# Designing a minibinder for a MoaD/ThiS family protein

The target is a MoaD/ThiS family protein from Xanthomonadaceae.

Target sequence: MDRKEDGAAASAPSLADVVVLIPSGLRRFTGQAGSVDVQAETVGQALRLISDQYPLLRTQMFAGDQQLRRFINVFLNSKDIRFLQQEQTPLRPQDVITILPAIAGG

Starting binder: SRIQRRILAVAKVVREILAEPGGESPPFTRYRYMRVLFDFLAEQESRLTEADRADAARLRRLLEEIKGSPEYRESKRAFEEALQ

Modelled complex:
Amino acid sequence: MDRKEDGAAASAPSLADVVVLIPSGLRRFTGQAGSVDVQAETVGQALRLISDQYPLLRTQMFAGDQQLRRFINVFLNSKDIRFLQQEQTPLRPQDVITILPAIAGG
Amino acid sequence: SRIQRRILAVAKVVREILAEPGGESPPFTRYRYMRVLFDFLAEQESRLTEADRADAARLRRLLEEIKGSPEYRESKRAFEEALQ
Repeated sequence: MDRKEDGAAASAPSLADVVVLIPSGLRRFTGQAGSVDVQAETVGQALRLISDQYPLLRTQMFAGDQQLRRFINVFLNSKDIRFLQQEQTPLRPQDVITILPAIAGG
Repeated sequence: SRIQRRILAVAKVVREILAEPGGESPPFTRYRYMRVLFDFLAEQESRLTEADRADAARLRRLLEEIKGSPEYRESKRAFEEALQ
């Protein structure tokens, strides 16, 4: 059972089932998908999983070594992760991650 | 269902944003963010109208609440002015 495996690692980080929302300007890089479901422990892990699944989106979001581009804003629920723990921000079940490219001054 | 869980999760985020007008982000950025959330909800609403009237009605009311909020309208005006 999948839950037994998660429970057996109770003191270790567990994967959270979350959704990543894709703004309309980036949907051409996800085959028009407006949202992507992922299971991840942190925001950074979620972004990496999506970038692996959508290589064209990866080039928009990351520099060559998977460093998030400075003009990409990422929100966890209602808060910008710059005010949290950045890519190390932990996830909880049903969290909402939103990718939002900055426009000048953003 | 997963779709229902996602709707509830996104709706909660919208209500958090609406409950704290003027939050951490400038109005231009806040509108763009709320627009992503709004577009997601509106897409799900069209999927629900045939199958579940109560859920569709609740979601339609939320979408109208978002559009009618002072924070959404102010952010939309700021965004549209920046595009001029």

All structures and binding effects described here are computational predictions, with nothing measured experimentally.

## The binder's loop and helix 2

The first variant changes binder Glu24 to Trp and is predicted to leave binding about the same. In the loop before helix 2, Glu24 forms a salt bridge with target Lys79 and rests against Phe83. The uncharged indole gives these up and lies against target Phe75 instead, so the new aromatic contact may simply offset what is lost. The starting design remains the current lead.

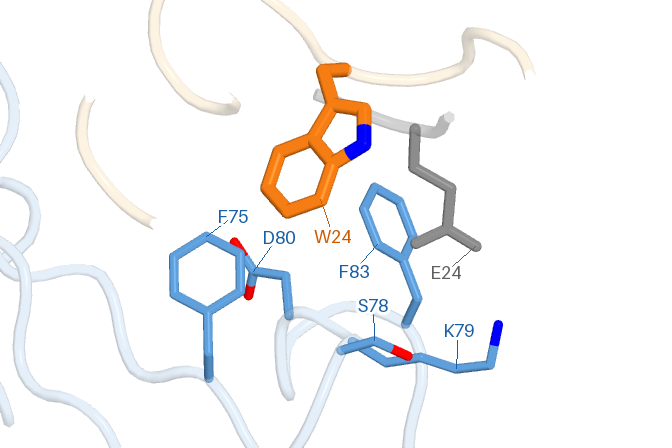
Binder Glu24 to Trp, with the old side chain in gray, the new one in orange, and target Phe75, Lys79 and Phe83 among the residues in blue. Each close-up shows one of several predicted models, with close polar atoms joined by dashes; the text follows the consensus of the predictions, so the two can differ.

With Glu24 to Asp and Arg32 to Met, the modelled interface holds steady. The shorter acid keeps target Phe83 but loses the salt bridge to Lys79. In helix 2, Met32 covers target Leu100 and Ile103 as arginine does, although it cannot donate the hydrogen bond to the Pro101 backbone. This suggests that the nonpolar stem of Arg32 does much of its work. Neither mutation is kept.

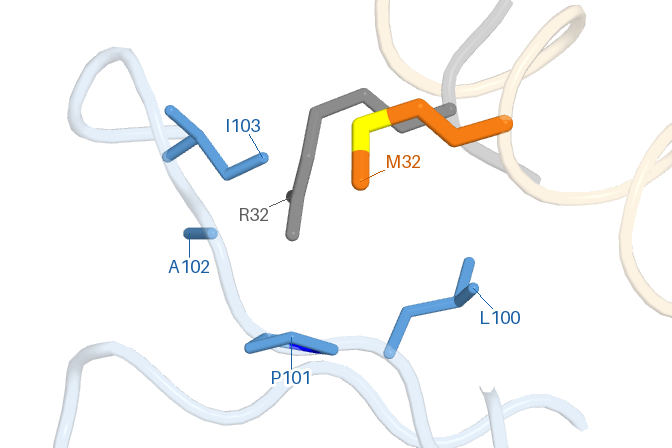
Binder Arg32 to Met beside target Leu100, Pro101, Ala102 and Ile103.

Pairing Tyr33 to Ile with Glu43 to Asp, both in helix 2, makes little difference to predicted binding. Tyr33 sits against target Phe75, Ser78 and Thr98 and hydrogen-bonds to the Asn77 backbone, whereas isoleucine makes only nonpolar contacts, with Phe75 and Leu100. Asp43, a carbon shorter than glutamate, loses the salt bridge to target Arg27. These polar links appear dispensable or compensated, and the current lead stays.

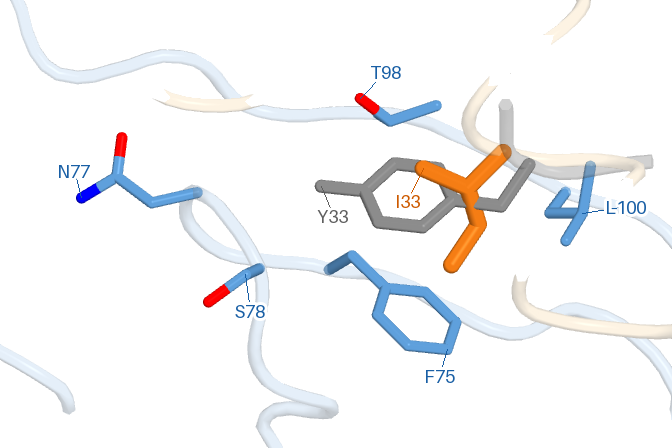
Binder Tyr33 to Ile among target Phe75, Asn77, Ser78, Thr98 and Leu100.

Phe28 to Met together with Tyr33 to Leu is predicted to be roughly neutral. Early in helix 2, Phe28 meets target Ile103, while methionine finds no lasting partner. Leu33 retains target Phe75 and Thr98 but lets go of Ser78 and Asn77. New contacts from binder Ile17 to target Ser78 and from binder Thr29 to target Phe75 may make up the difference. The pair is set aside.

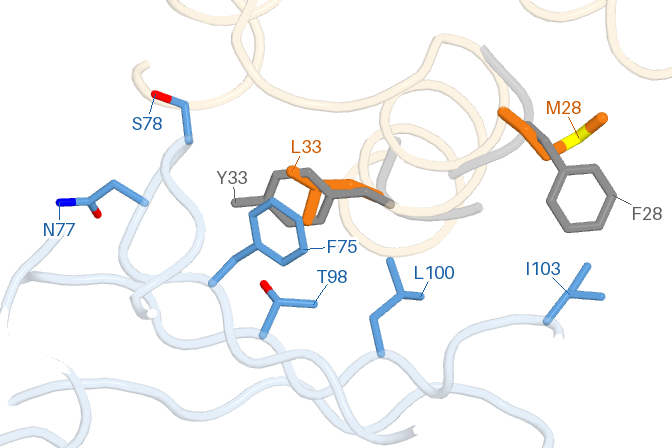
Binder Tyr33 to Leu and Phe28 to Met, near target Phe75, Ser78, Thr98 and Ile103.

Predicted binding hardly moves when Tyr33 alone changes to Met. The flexible side chain stays against target Phe75 and Ser78, without tyrosine's Thr98 contact or its hydrogen bond to Asn77. Isoleucine, leucine and methionine all preserve contact with target Phe75, which may explain why this position tolerates them. The current lead keeps Tyr33.

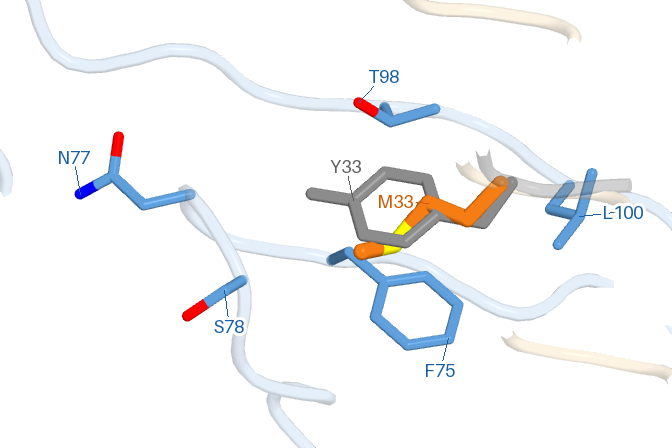
Binder Tyr33 to Met, with target Phe75, Asn77, Ser78 and Thr98.

Ser25 to Leu combined with Phe40 to Leu is predicted to impair binding. In the loop, Leu25 turns a glancing approach to target Phe75 into a full contact. In helix 2, Phe40 spans target Leu21 and Ser35, but the smaller leucine reaches only Leu21. Binder Arg6, in helix 1, also loses its polar links to target Asp17 and Val18. Removing the broad ring is a plausible cause, though the mutations are not separated, and both are dropped.

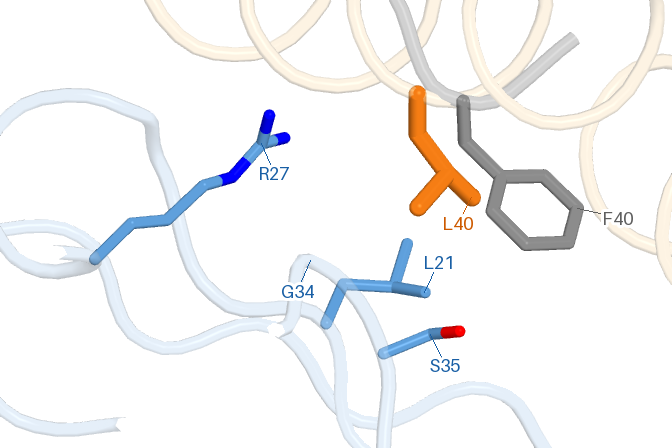
Binder Phe40 to Leu near target Leu21, Arg27, Gly34 and Ser35.

When Phe28 to Lys accompanies Phe40 to Leu, the modelled interface deteriorates sharply. Leu40 touches target Leu21 and Gly34 in place of Leu21 and Ser35, and Lys28 abandons target Ile103. Met28 loses that same contact without evident cost, so the contact alone does not explain the drop. A charge beside this hydrophobic patch may compound the loss of the Phe40 ring. The current lead is unchanged.

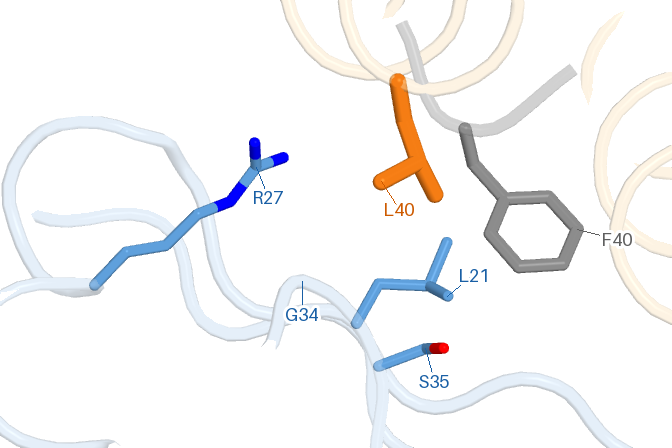
Target Leu21, Arg27, Gly34 and Ser35 around the binder mutation Phe40 to Leu.

On its own, Glu24 to Asp has no appreciable effect on predicted binding. Aspartate again stays beside target Phe83 and falls short of Lys79. With the mutation isolated, the salt bridge looks to be worth little, as is common where water competes for the charges. Asp24 is not adopted.

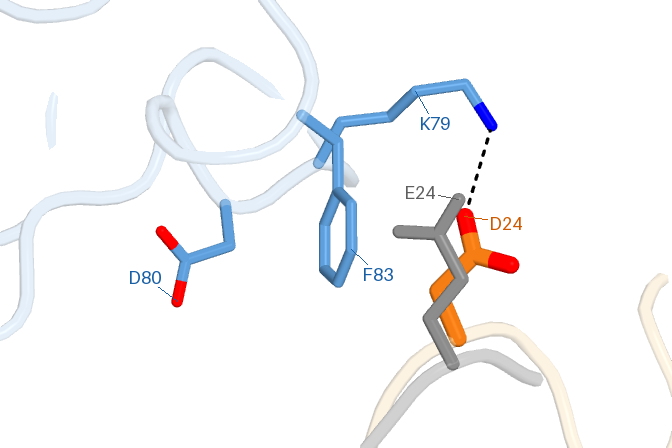
Binder Glu24 to Asp beside target Lys79, Asp80 and Phe83.

The helix 2 mutations Thr29 to Ser and Val36 to Ala are together predicted to impair binding. The branched Val36 nestles among target Leu21, Pro23 and Thr98, whereas alanine only grazes Leu100. Ser29 loses threonine's faint contact with target Phe75 and Leu100. Both mutations strip carbon from a largely nonpolar surface, probably leaving it underfilled, and neither is carried forward.

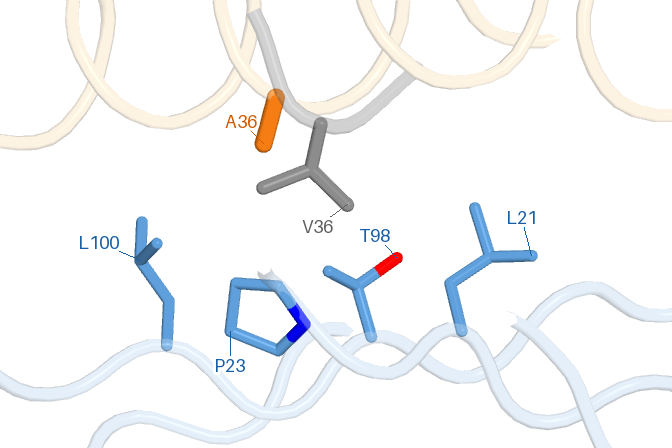
Binder Val36 to Ala among target Leu21, Pro23, Thr98 and Leu100.

A variant carrying Phe28 to Leu and Phe40 to Asn sees its modelled interface deteriorate. Leu28 preserves the contact with target Ile103. Asn40 loses target Ser35 and sets a small polar amide against hydrophobic Leu21. Every variant so far that removes Phe40 fares worse, which points to a need for the ring, although another mutation is always present. The starting design is still the current lead.

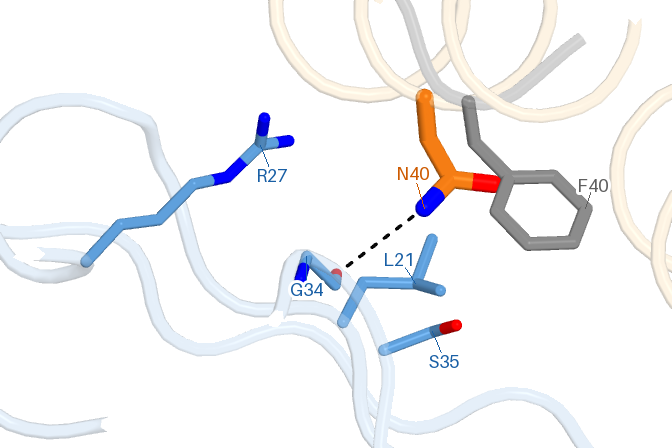
Binder Phe40 to Asn, with target Leu21, Arg27, Gly34 and Ser35.

## Helix 1 beside target Ser78 and Gln94

Glu16 to Arg is predicted to improve binding. The local contacts do not explain why, since Glu16 hydrogen-bonds to target Ser78 and arginine only brushes it. Elsewhere on helix 1, binder Val10 gains target Leu21, binder Ile17 gains target Ser78, and binder Arg6 trades its polar links to target Asp17 and Val18 for a hydrogen bond to Ser35. The helix may be settling differently. This variant becomes the current lead.

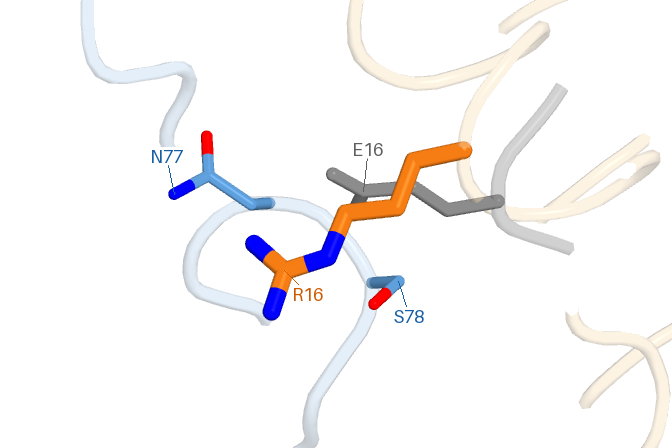
Binder Glu16 to Arg beside target Asn77 and Ser78.

Changing Lys12 to Arg while returning Arg16 to Glu improves the modelled interface. Lys12 has no stable partner, but the longer arginine reaches the backbone of target Gln94 with a hydrogen bond. Glu16 lies loosely by target Asn77 and Ser78. Both mutations are kept, so the current lead now differs from the start only by Arg12. That favors arginine over lysine in this background, without showing that the hydrogen bond is the reason.

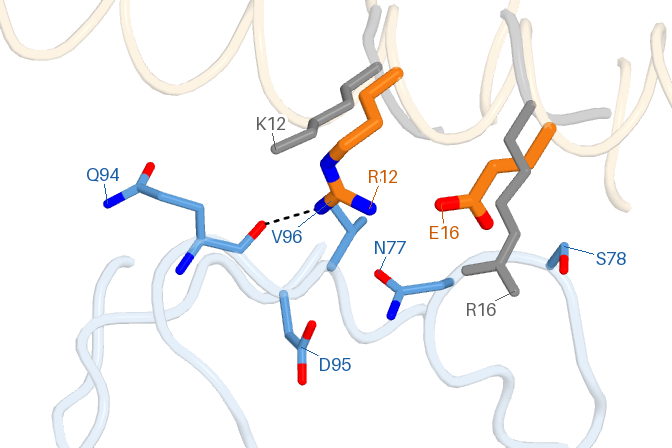
Binder Lys12 to Arg and Arg16 to Glu, near target Asn77, Ser78, Gln94 and Val96.

## Helices 1 and 2 along the target's strands

After Arg5 to Pro and Arg32 to Pro, the modelled interface deteriorates severely. Either residue at binder position 5 merely skims target Gln94. Pro32 keeps target Leu100 but loses the hydrogen bond to Pro101, a loss tolerated earlier with methionine. The likelier problem is the backbone: proline lacks the amide hydrogen that a helix needs, and here it enters both helix 1 and helix 2. The variant is discarded.

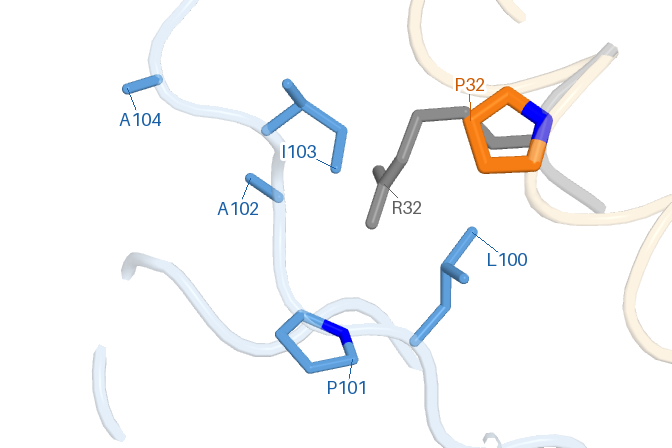
Binder Arg32 to Pro alongside target Leu100 through Ala104.

Glu20 to Asn with Tyr33 to Phe leaves predicted binding level with the current lead. Binder position 20, in the loop, stays clear of the target in both forms. Lacking a hydroxyl, Phe33 loses the hydrogen bond to target Asn77, but it keeps Phe75 and Thr98 and adds Ser78. Covering this patch again seems enough to maintain the interface. Neither mutation is retained.

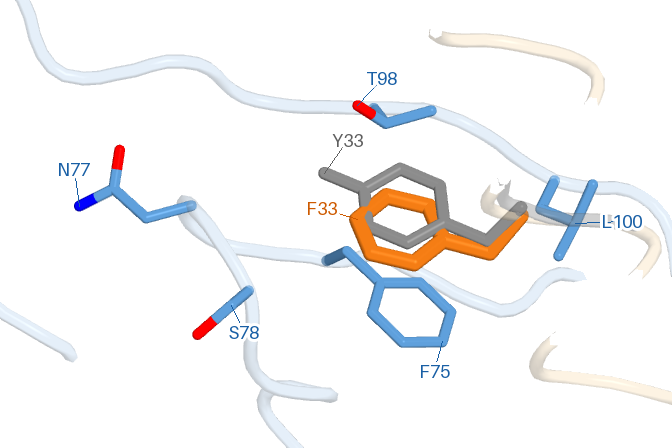
Binder Tyr33 to Phe among target Phe75, Asn77, Ser78 and Thr98.

Together, Thr29 to Ile and Tyr33 to His are predicted to improve binding. Larger and more hydrophobic than threonine, Ile29 keeps target Phe75 and extends to Asn73. His33 offers both a ring and a polar nitrogen, retaining target Phe75, Thr98 and the Asn77 backbone hydrogen bond while adding Ser78. Binder Val36 also gains target Leu21, and binder Phe28 and Phe79 gain target Ala104. A snugger fit of helix 2 is a reasonable inference, with credit belonging to the pair. Both enter the current lead.

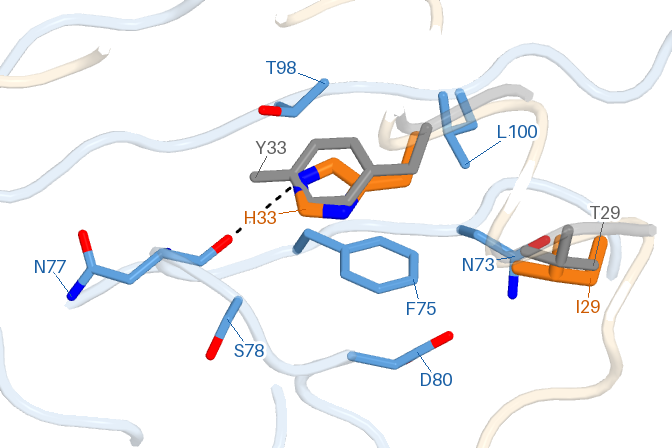
Binder Tyr33 to His and Thr29 to Ile, with target Asn73, Phe75, Asn77, Ser78 and Thr98.

Glu16 to Ser plus Tyr31 to Gln is predicted to impair binding greatly. The short serine loses glutamate's hydrogen bond to target Ser78, and Gln31 in helix 2 loses a marginal contact with target Gly106. Binder Arg6 also leaves target Ser35, and binder Ile29 leaves target Asn73. Since Arg16 does well without the Ser78 bond, a shorter side chain at 16 or the missing ring at 31 may be unsettling the wider fit. Both mutations are rejected.

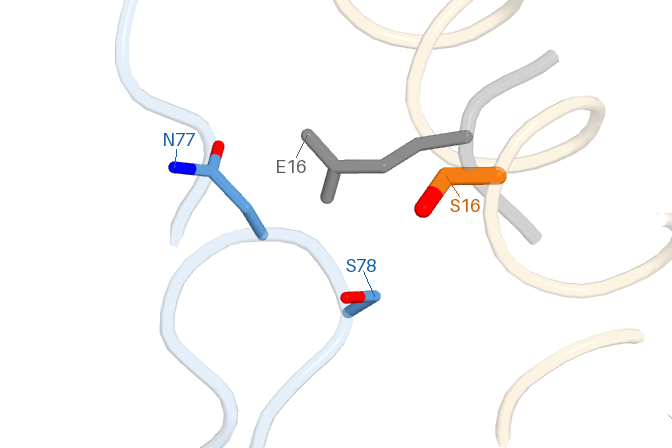
Binder Glu16 to Ser next to target Asn77 and Ser78.

## Helix 4 and the edges of the interface

With Ala82 to Val and Leu83 to Ile, the modelled interface is about as good as before. Both helix 4 positions touch target Phe71 before and after the change. Ile83 adds target Ala104 just as binder Glu80 loses it, so these conservative hydrophobic swaps seem mainly to redistribute contact. The current lead stands.

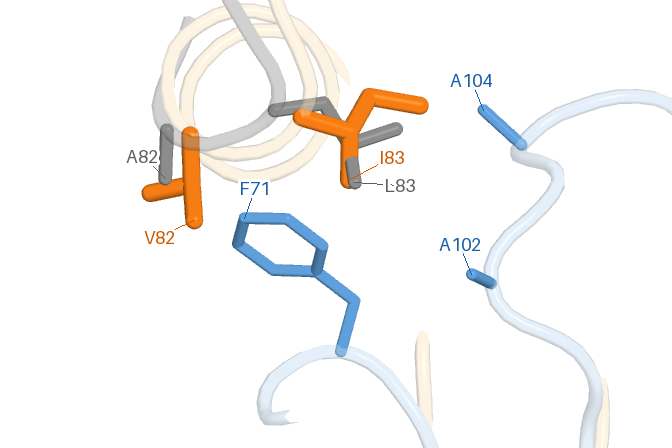
Binder Leu83 to Ile and Ala82 to Val near target Phe71, Ala102 and Ala104.

Mutating Arg12 to Asn is predicted to leave binding essentially unchanged. The shorter amide no longer reaches from helix 1 to the backbone of target Gln94, and binder Phe28 slips off target Ala104. The Gln94 hydrogen bond therefore appears unnecessary in this background, and the contacts leave arginine's earlier advantage over lysine unexplained. Arg12 stays.

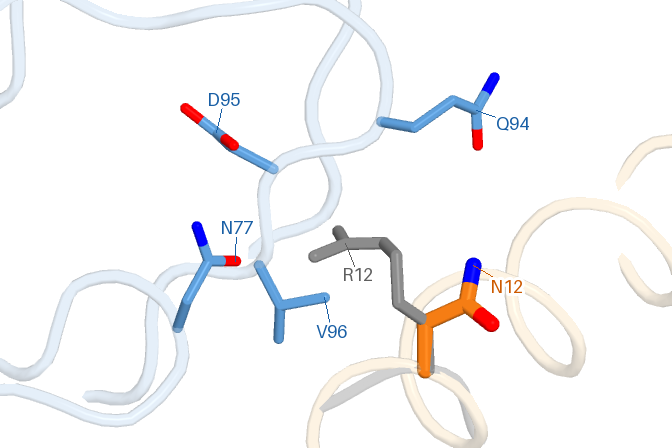
Binder Arg12 to Asn, with target Asn77, Gln94, Asp95 and Val96.

Combining Glu16 to Thr with Glu24 to Lys makes the modelled interface deteriorate markedly. Thr16 touches target Ser78 without glutamate's hydrogen bond, and Lys24 keeps the loop's contact with target Phe83. Binder Arg6 swings from target Ser35 back to Asp17, Val18 and Gln94. Lysine near target Lys79 could be repulsive, and position 16 is again shortened, but these effects cannot be told apart. The variant is not kept.

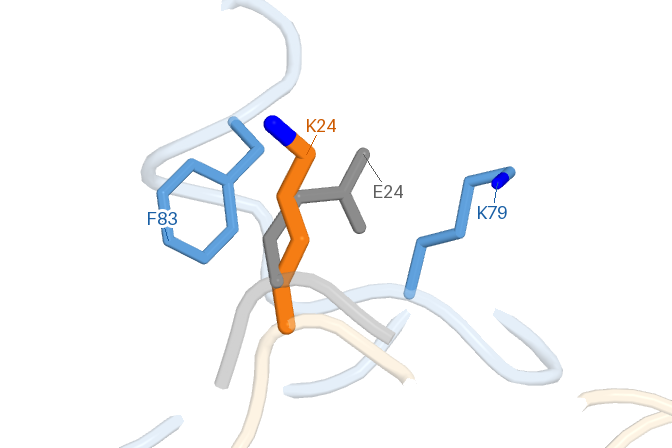
Binder Glu24 to Lys beside target Lys79 and Phe83.

## The whole interface

The best design carries Lys12 to Arg, Thr29 to Ile and Tyr33 to His. It is predicted to bind far better than the start, and its interface is modelled with confidence.

Final binder: SRIQRRILAVARVVREILAEPGGESPPFIRYRHMRVLFDFLAEQESRLTEADRADAARLRRLLEEIKGSPEYRESKRAFEEALQ

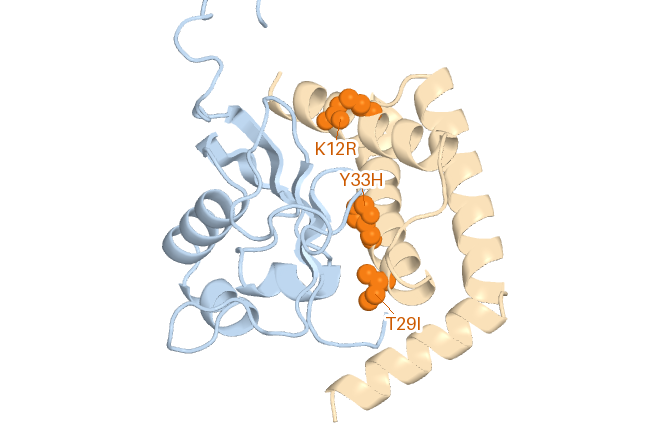
The final complex, with the target in pale blue, the binder in pale orange and the side chains that differ from the start as orange spheres.

The predictions favor a well-filled, mostly hydrophobic face on helix 2. That means an aromatic Phe40 over target Leu21 and a branched Val36 among target Leu21, Pro23 and Thr98, although the evidence for both comes from paired mutations. Around target Phe75, binder position 33 accepts several nonpolar or aromatic side chains, and His33 with Ile29 is the best combination tried. Binder position 32 suits a long side chain, arginine or methionine, across target Leu100.

On helix 1, Val10 and Val13 cover target Val96, while Arg2 and Arg6 pair with target Asp37, though none of these is varied. The predictions favor a long side chain, glutamate or arginine, at binder position 16. At position 12 they prefer arginine to lysine, with asparagine also tolerated. Helix 4 accepts alternative aliphatic residues against target Phe71, and the salt bridges to target Lys79 and Arg27 appear optional.

The modelled outcomes argue against prolines in the interface helices, smaller side chains at binder positions 36 and 40, serine or threonine at 16, and lysine at 24 or 28. Each of these warnings comes from a variant with two mutations, so partners such as Tyr31 to Gln also deserve caution.